# Tuning a nanobody against a DUF5611 domain-containing protein

Target, a DUF5611 domain-containing protein from Thermoplasmata: MREYKIKKGHNVDLQDLVHKYFGVKGDVEKGFKFNAGAIGIVFIQKKGSSLFIDVEPSREKCSDFSVIRKWNDFLFEATGKTAKERKKELTKI

Starting nanobody, numbered sequentially along the chain: QVQLVESGGGLVQAGDSLRLSCAASGRTSIIYFMAWFRQAPGKEREFVAAINWSSGSTYYADSVRGRFTISKDNAKNTVNLRMNSLKSEDTAIYYCAAMIFTDSIPWWRESSYDYWGQGTQVTVSS

Structure prediction before any mutation:
């Protein structure tokens, strides 16, 4: 389970965003799992200013980098933070 | 933030078994995946096996499926690679790696892994 701090002032309807990217609906406050295709099975939950995500990757290798780009775009829109910012926060001492 | 130390390498004969261990220390709570990669002389480093640290799900390269088994010991913060039916083609330096980032970077790609051990030599003689 990975915690992503949502950027201060970033405001998005996460349920609408999940539907936009993955075509599924669910209660993001209670958290839910969905099949994100070649990415794998995703759990997502919003708690206050934090987004909690877990991914069980597909066992099949995915050669289509557009799938990876779509996932990173989703995380950027959901958190307001770039991949570099998200990684820096996780490795910060 | 995470330190990795491999052990268990050595010289064995074809058909033998060998068990590698990787001890993780530091901020191990941020680990998403642990993996083994290997590099034979004159070749690029290649994926061998990976394990999801929380779920225990395992992933293998086709060349080792059925012969190698990756496992974890949460109490010791270790990941193990049991290698059966070793072949001369398995000769390589074996590296332990840890992934802490989940931004859909594939589990089979070297660039997905953030922390690396120094490696342990495995040599399989015929």
């Amino acid at each position: 389970m990975r915690e992503y701090k949502i950027k201060k002032g970033h405001n998005v309807d996460l349920q609408d965003l999940v539907h936009k990217y993955f075509g599924v609906k669910g209660d993001v406050e209670k958290g839910f799992k969905f099949n994100a295709g070649a990415i794998g099975i995703v759990f997502i939950q919003k708690k206050g200013s934090s987004l909690f995500i877990d991914v069980e990757p597909s066992r099949e290798k995915c050669s289509d980098f557009s799938v990876i780009r779509k996932w990173n775009d989703f995380l950027f829109e959901a958190t307001g933070k770039t991949a570099k910012e998200r990684k820096k926060e996780l490795t910060k001492i | 933030q995470v330190q990795l130390v491999e052990s268990g390498g050595g010289l064995v004969q074809a058909g033998d078994s060998l068990r590698l261990s990787c001890a993780a220390s530091g901020r191990t709570s941020i680990i998403y995946f642990m993996a083994w990669f290997r590099q034979a002389p004159g070749k690029e480093r290649e994926f061998v096996a990976a394990i999801n640290w929380s779920s225990g799900s395992t992933y293998y390269a086709d060349s080792v499926r059925g012969r190698f088994t990756i496992s974890k010991d949460n109490a010791k913060n270790t990941v193990n690679l049991r290698m059966n039916s070793l072949k001369s083609e398995d000769t390589a330096i074996y590296y332990c790696a840890a992934m802490i980032f989940t931004d859909s970077i594939p589990w089979w790609r070297e660039s997905s892994y953030d922390y690396w051990g120094q490696g342990t030599q495995v040599t399989v003689s015929s």

Every structure and binding outcome here is a prediction, and nothing has been measured.

## Step 1: W108->T

Problem: What happens when the binder's CDR3 takes W108->T?

Solution: Binding is predicted to weaken sharply. W108 rests against target K61 and C62, a surface that small threonine probably cannot cover. The model cannot place the variant reliably, so the starting design remains the baseline.

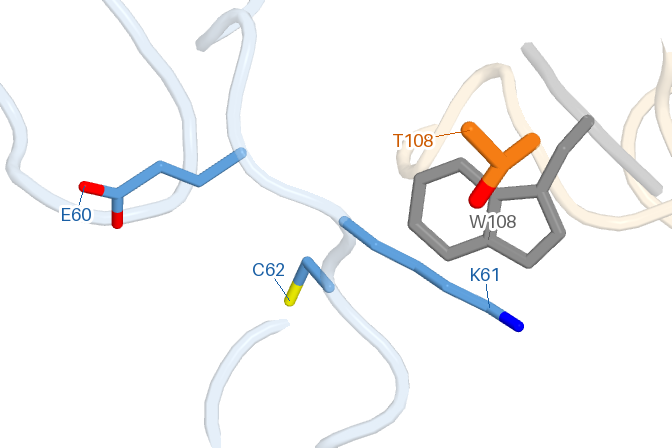
W108->T near target E60, K61 and C62, with the old side chain gray, the new one orange and target residues blue. Dashes in these pictures mark polar contacts in a single prediction; a bond that most other predictions lack is treated as absent in the text.

## Step 2: I30->P

Problem: How does I30->P fare in the binder's CDR1?

Solution: The calculation disfavors it, and the baseline stays. Both residues form a backbone hydrogen bond with target R2, so the contacts leave the loss unexplained. Proline's rigid ring may constrain the loop.

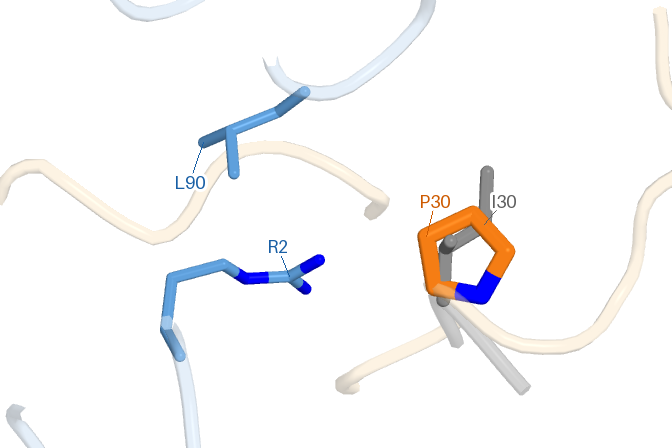
I30->P beside target R2 and L90.

## Step 3: N52->D and I100->D

Problem: What do N52->D in CDR2 and I100->D in CDR3 do together?

Solution: The variant is far less likely to bind, by the model, and is dropped. In the baseline, binder N52 hydrogen-bonds to target E56, and binder I100's backbone bonds to target R2. The variant's pose is uncertain. Aspartate could repel E56, but either mutation might be responsible.

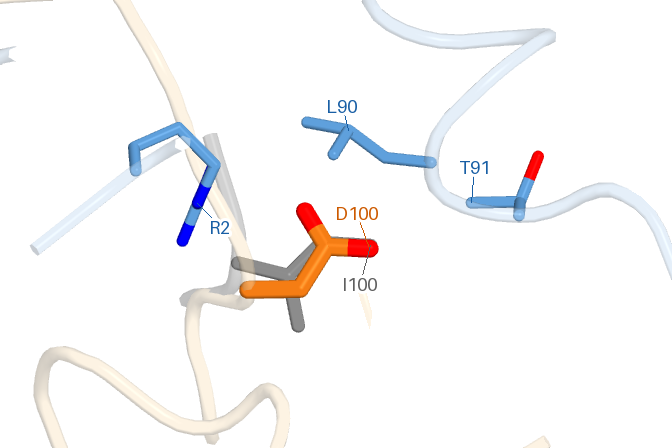
I100->D near target R2, L90 and T91, with the variant laid onto the baseline's pose.

## Step 4: Y59->R

Problem: Does Y59->R in the binder's CDR2 make a difference?

Solution: Predicted binding is about the same, so tyrosine stays. Arginine turns a hydrogen bond with target E56 into a salt bridge and keeps the bond to target P57's backbone. It also lies against the target's own positive R59, so attraction and repulsion may cancel.

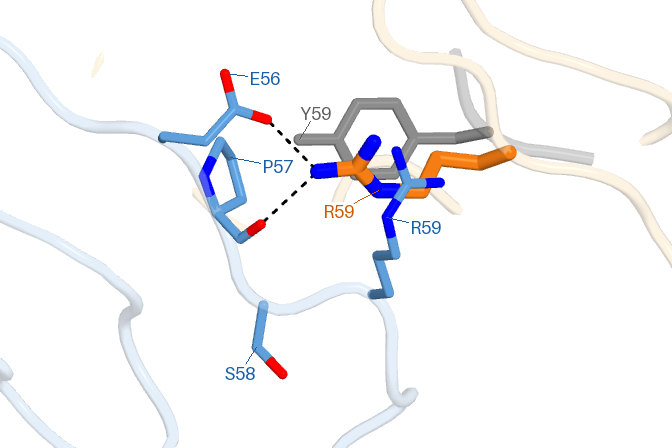
Binder Y59->R with target E56, P57, S58 and R59.

## Step 5: Y115->Q

Problem: What follows from Y115->Q at the end of CDR3?

Solution: The mutation is expected to reduce affinity greatly and is discarded. Binder Y115 only grazes target T91, yet without it the model finds no dependable pose. That contact hardly explains the result; perhaps the ring supports the loop.

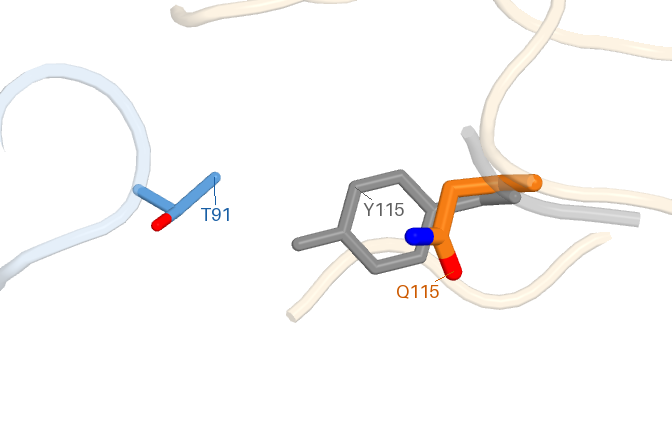
Y115->Q near target T91.

## Step 6: N52->K and S57->R

Problem: How does CDR2 respond to N52->K with S57->R?

Solution: The modelled interaction gets stronger, and the pair enters the baseline. Where asparagine hydrogen-bonded to target E56, binder K52 forms salt bridges with target D54 and E56 and bonds to V55's backbone. Binder R57 gives up serine's bond to E56 and leans on target R59 despite their like charges.

Nearby, binder Y32 gains a hydrogen bond to target D54, while binder Y59 loses its bond to E56. Positive charge plausibly suits this acidic patch, though neither mutation is tested alone.

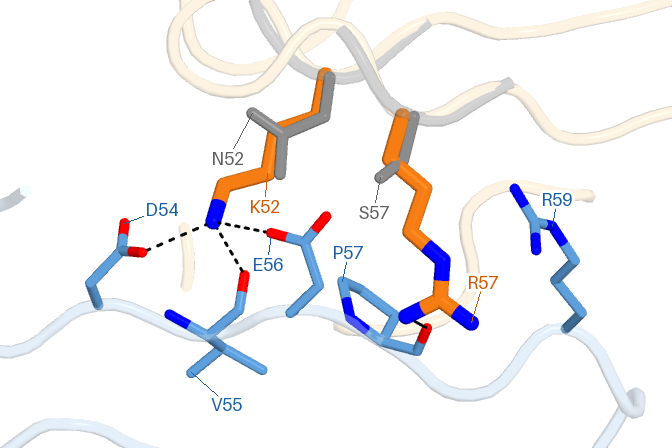
N52->K and S57->R with target D54, V55, E56, P57 and R59.

## Step 7: T102->I

Problem: What is the effect of T102->I in CDR3?

Solution: It is expected to enhance affinity and is carried forward. Threonine touches target R2 and hydrogen-bonds to Y4. Isoleucine loses that bond but fits against target R2, Y4, I53, D54 and V55. Broader nonpolar contact with these strands seems worth more than the hydroxyl.

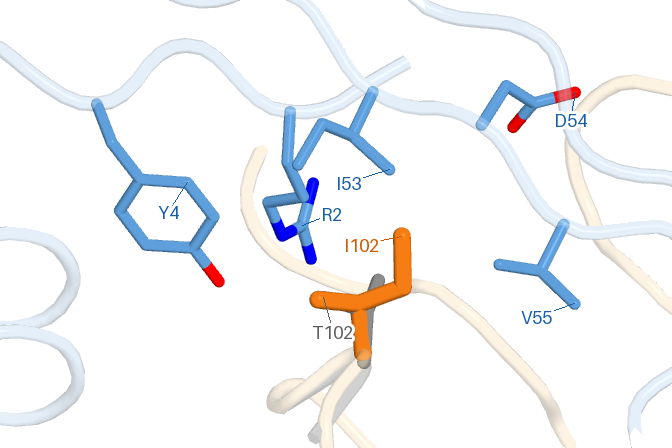
T102->I among target R2, Y4, I53, D54 and V55.

## Step 8: Y32->I

Problem: Where does Y32->I in CDR1 leave the design?

Solution: It is less likely to bind, by the model, so Y32 stays. Tyrosine lies against target R2 and hydrogen-bonds to D54 and the backbone of V55. Isoleucine keeps only the R2 contact, and the missing polar bonds probably contribute to the loss.

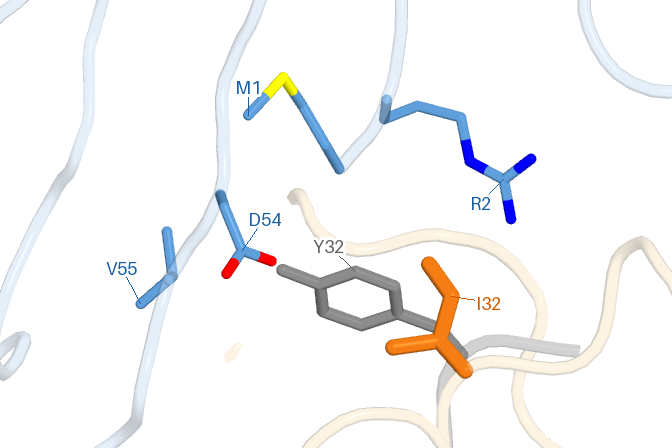
Y32->I near target M1, R2, D54 and V55.

## Step 9: P106->R

Problem: What does the calculation make of P106->R in CDR3?

Solution: It favors the mutation, which joins the baseline. Proline and arginine both sit against I68 in a target helix, so the contacts offer no clear explanation. A change in loop flexibility is one possibility.

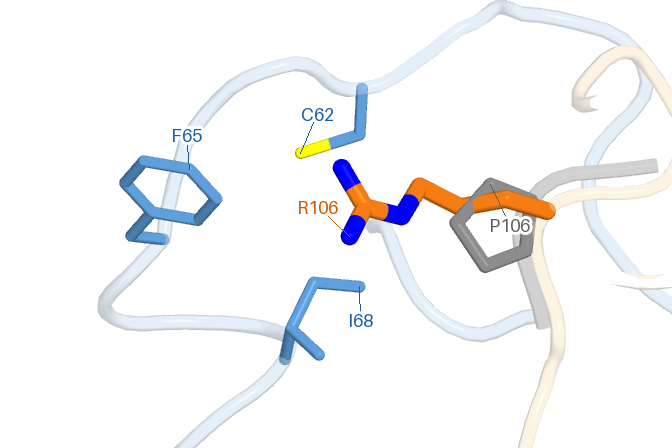
P106->R near target C62, F65 and I68.

## Step 10: F33->D and K52->A

Problem: What comes of pairing F33->D in CDR1 with K52->A in CDR2?

Solution: The modelled interaction gets much weaker, and the pair is dropped. Binder F33's contact with target P57 disappears, as do binder K52's bonds to target D54, V55 and E56. Neither replacement holds a steady contact. Binder R57 picks up a salt bridge to E56, apparently too little to compensate.

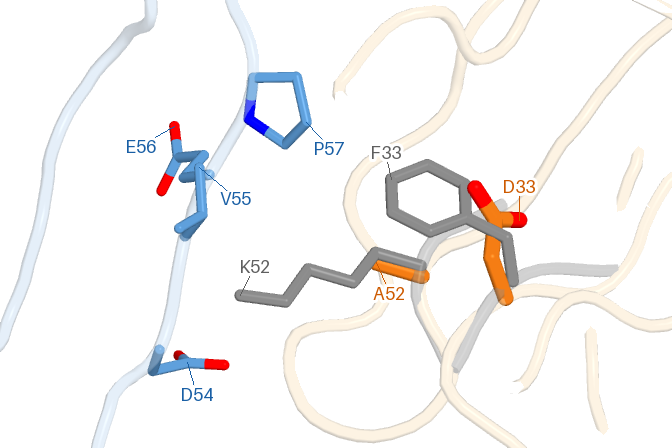
K52->A and F33->D near target D54, V55, E56 and P57.

## Step 11: S104->D and S111->K

Problem: How do S104->D and S111->K, both in CDR3, affect the design?

Solution: Together they are predicted to strengthen binding, and both are kept. Neither serine contacts the target consistently. Binder D104 now touches target I68, while binder K111 still has no steady partner.

Neighbors shift too: binder F101 moves from target A83 and R86 toward T91, and binder D103 leaves target L75, gaining K87 and a backbone bond to N72. The benefit may come from a resettled loop, but cannot be assigned to either mutation.

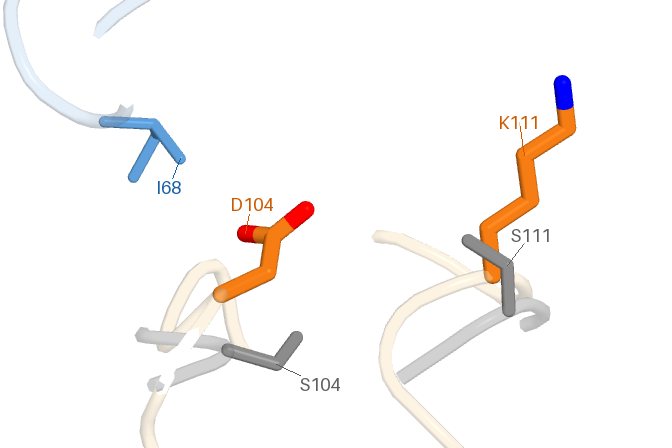
S104->D and S111->K, shown with target I68.

## Step 12: I102->V and I105->D

Problem: What happens with I102->V and I105->D in CDR3?

Solution: The calculation strongly disfavors them, and both isoleucines stay. In the current baseline, binder I102 contacts target R2 and I53, with a backbone bond to W71; valine merely brushes Y4. Binder I105 covers target I39 and P57, whereas aspartate sits against V55 and P57. Lost packing and a charge on nonpolar surface could both hurt.

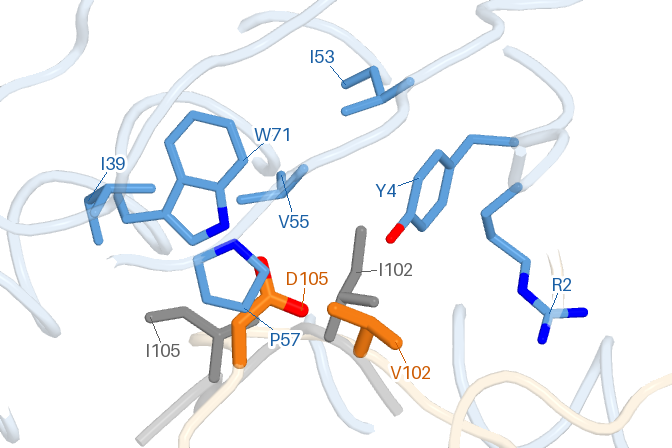
I102->V and I105->D with target R2, Y4, I39, I53, V55, P57 and W71.

## Step 13: R57->N and R106->S

Problem: How does R57->N in CDR2 combine with R106->S in CDR3?

Solution: Affinity is expected to fall steeply, so both arginines remain. At binder position 57, asparagine replaces packing against target E56 and R59 with hydrogen bonds to them. At 106, serine nearly loses contact with target I68. The longer side chains may provide useful coverage, though their shares are unknown.

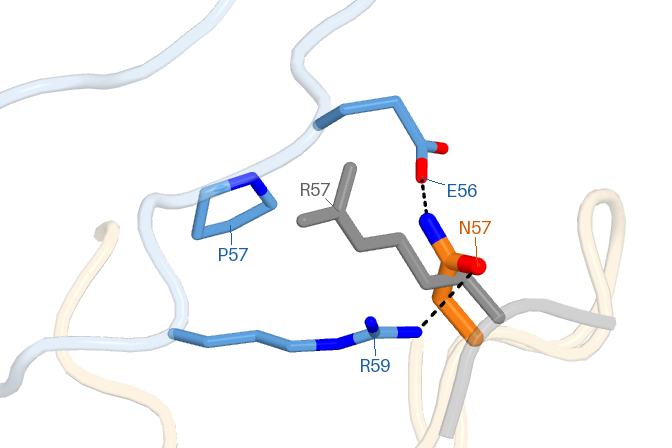
R57->N beside target E56, P57 and R59.

## Step 14: K52->T and S54->D

Problem: What results from K52->T and S54->D in the binder's CDR2?

Solution: Binding is predicted to weaken, and the baseline holds. Threonine loses lysine's bonds to target D54, V55 and E56. Binder position 54 goes from skimming target D54 to skimming M1. Removing a positive charge and adding a negative one probably suits this acidic region poorly.

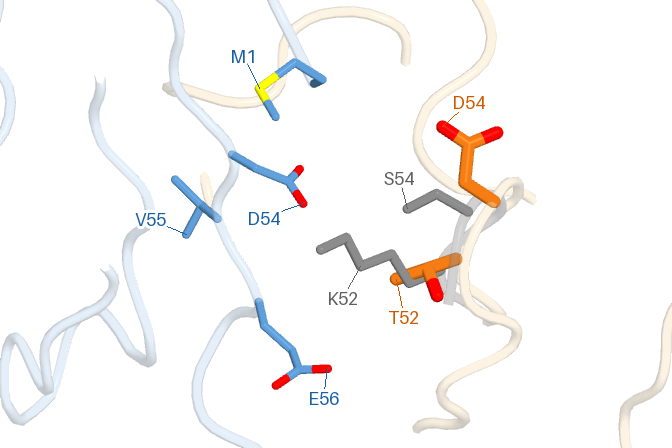
Binder K52->T and S54->D near target M1, D54, V55 and E56.

## Step 15: D103->E

Problem: Does D103->E in CDR3 change the picture?

Solution: The modelled interaction is essentially unchanged, and D103 is retained. Glutamate preserves the salt bridge to target R86, the backbone bond to N72 and the contact with K87. It packs more against N72 and R86, while binder I102 loses target I53. Either acid appears to serve here.

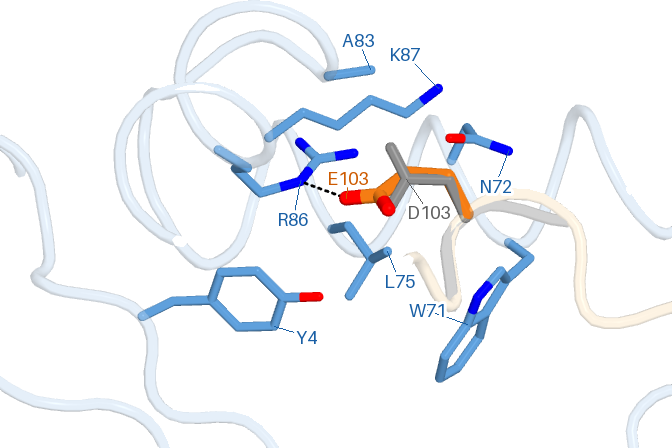
D103->E with target Y4, W71, N72, L75, A83, R86 and K87.

## Step 16: K52->R

Problem: How does K52->R in CDR2 compare with the baseline?

Solution: Arginine is disfavored by the calculation, so lysine stays. Both form salt bridges with target D54 and E56 and bond to V55's backbone. Elsewhere, binder Y59 regains its bond to E56 and binder I102 loses target I53. These contacts do not settle the cause, but charge alone seems insufficient.

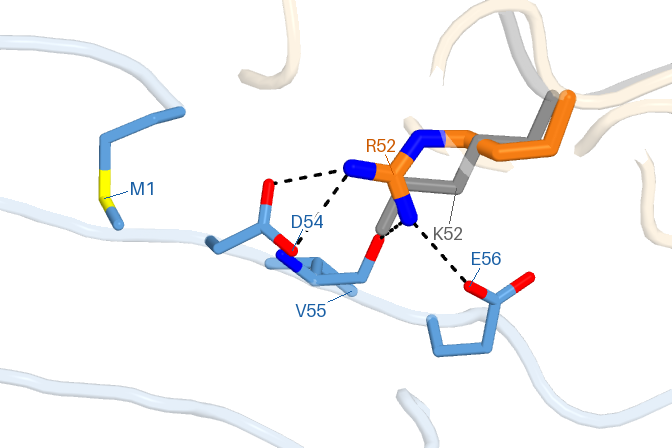
K52->R with target M1, D54, V55 and E56.

## Step 17: I30->Y and Y32->H

Problem: What do I30->Y and Y32->H do in CDR1?

Solution: They make the design much less likely to bind, by the model, and are set aside. Binder position 30 keeps its backbone bond to target R2. Histidine at 32 only just reaches target R2, D54 and V55, losing tyrosine's hydrogen bonds, and binder K52 loses its salt bridge to target E56. The polar network appears to loosen, though the tyrosine at 30 may contribute.

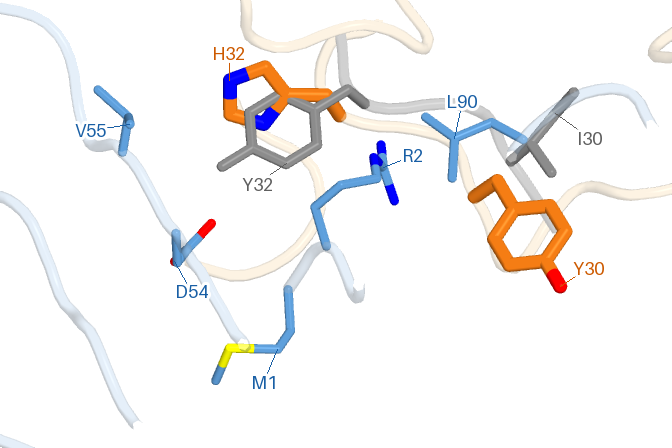
Y32->H and I30->Y near target M1, R2, D54, V55 and L90.

## Step 18: Y32->K and R57->A

Problem: What is the outcome of Y32->K in CDR1 with R57->A in CDR2?

Solution: A large drop in affinity is predicted, leaving the baseline unchanged. Lysine trades tyrosine's bonds to target D54 and V55 for one to M1's backbone, and brings positive charge close to target R2. Alanine still touches target E56 but no longer R59. Binder K52 also loses its E56 salt bridge, so several losses may add up.

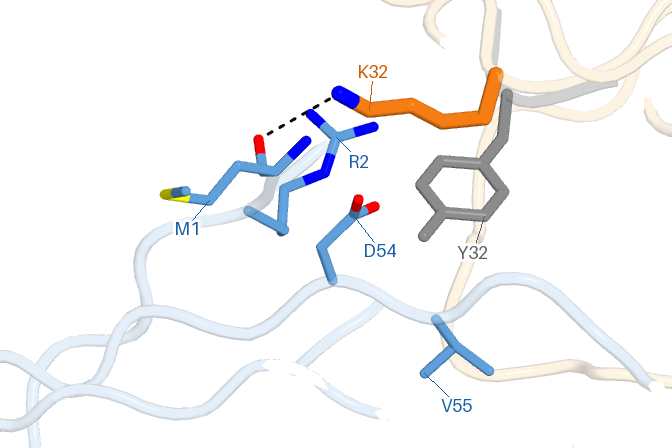
Y32->K near target M1, R2, D54 and V55.

## Step 19: Y32->F and R106->P

Problem: How does the design fare with Y32->F in CDR1 and R106->P in CDR3?

Solution: The modelled interaction weakens, and neither mutation is kept. Lacking tyrosine's hydroxyl, phenylalanine loses the bonds to target D54 and V55 and makes only glancing contact. Proline still touches target I68, but the backbone bonds from binder I102 and D103 to target W71 and N72 vanish. Proline is also the less favored residue in step 9, so the hydroxyl cannot take all the blame.

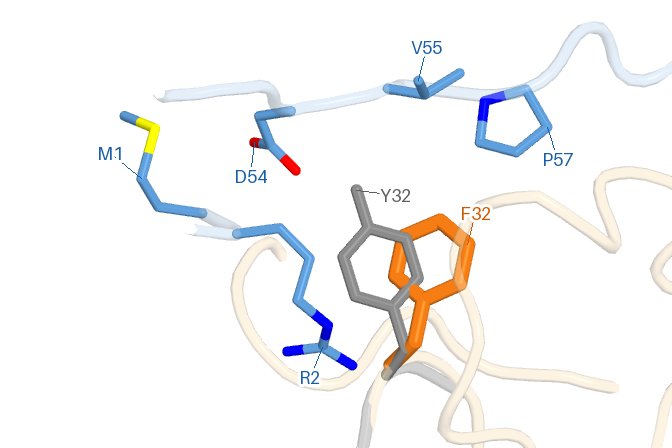
Y32->F near target M1, R2, D54, V55 and P57.

## The final design

The best design is the baseline from step 11, carrying N52->K, S57->R, T102->I, S104->D, P106->R and S111->K. The model is confident in its interface and rates it far more likely to bind than the start.

Final sequence: QVQLVESGGGLVQAGDSLRLSCAASGRTSIIYFMAWFRQAPGKEREFVAAIKWSSGRTYYADSVRGRFTISKDNAKNTVNLRMNSLKSEDTAIYYCAAMIFIDDIRWWREKSYDYWGQGTQVTVSS

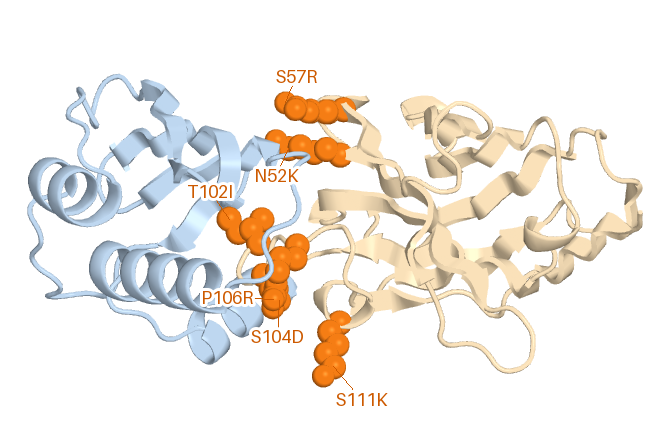
The final complex, with the target pale blue, the binder pale orange and side chains that differ from the start as orange spheres.

## What this target wants from a binder

At the target's acidic D54 and E56, the predictions favor lysine at binder position 52, even over arginine. They also favor tyrosine at 32, which hydrogen-bonds to target D54 and V55. Arginine at 57 belongs to the best design, although its own contribution is never isolated.

On the target's less polar surface, the predictions favor substantial side chains: binder I102 against target R2 and I53, and binder W108 against target K61 and C62. Binder F33, I105 and W107 also gather around target P57. Along the target's helices, arginine is preferred to proline at binder 106, beside target I68, and either aspartate or glutamate at binder 103 pairs with target R86.

The calculations argue against proline at binder position 30, shrinking W108, and replacing Y115 with glutamine, however small its contact. Variants with aspartate at binder 33, 52, 54, 100 or 105 are all disfavored too, though each carries a second mutation, making these more tentative warnings.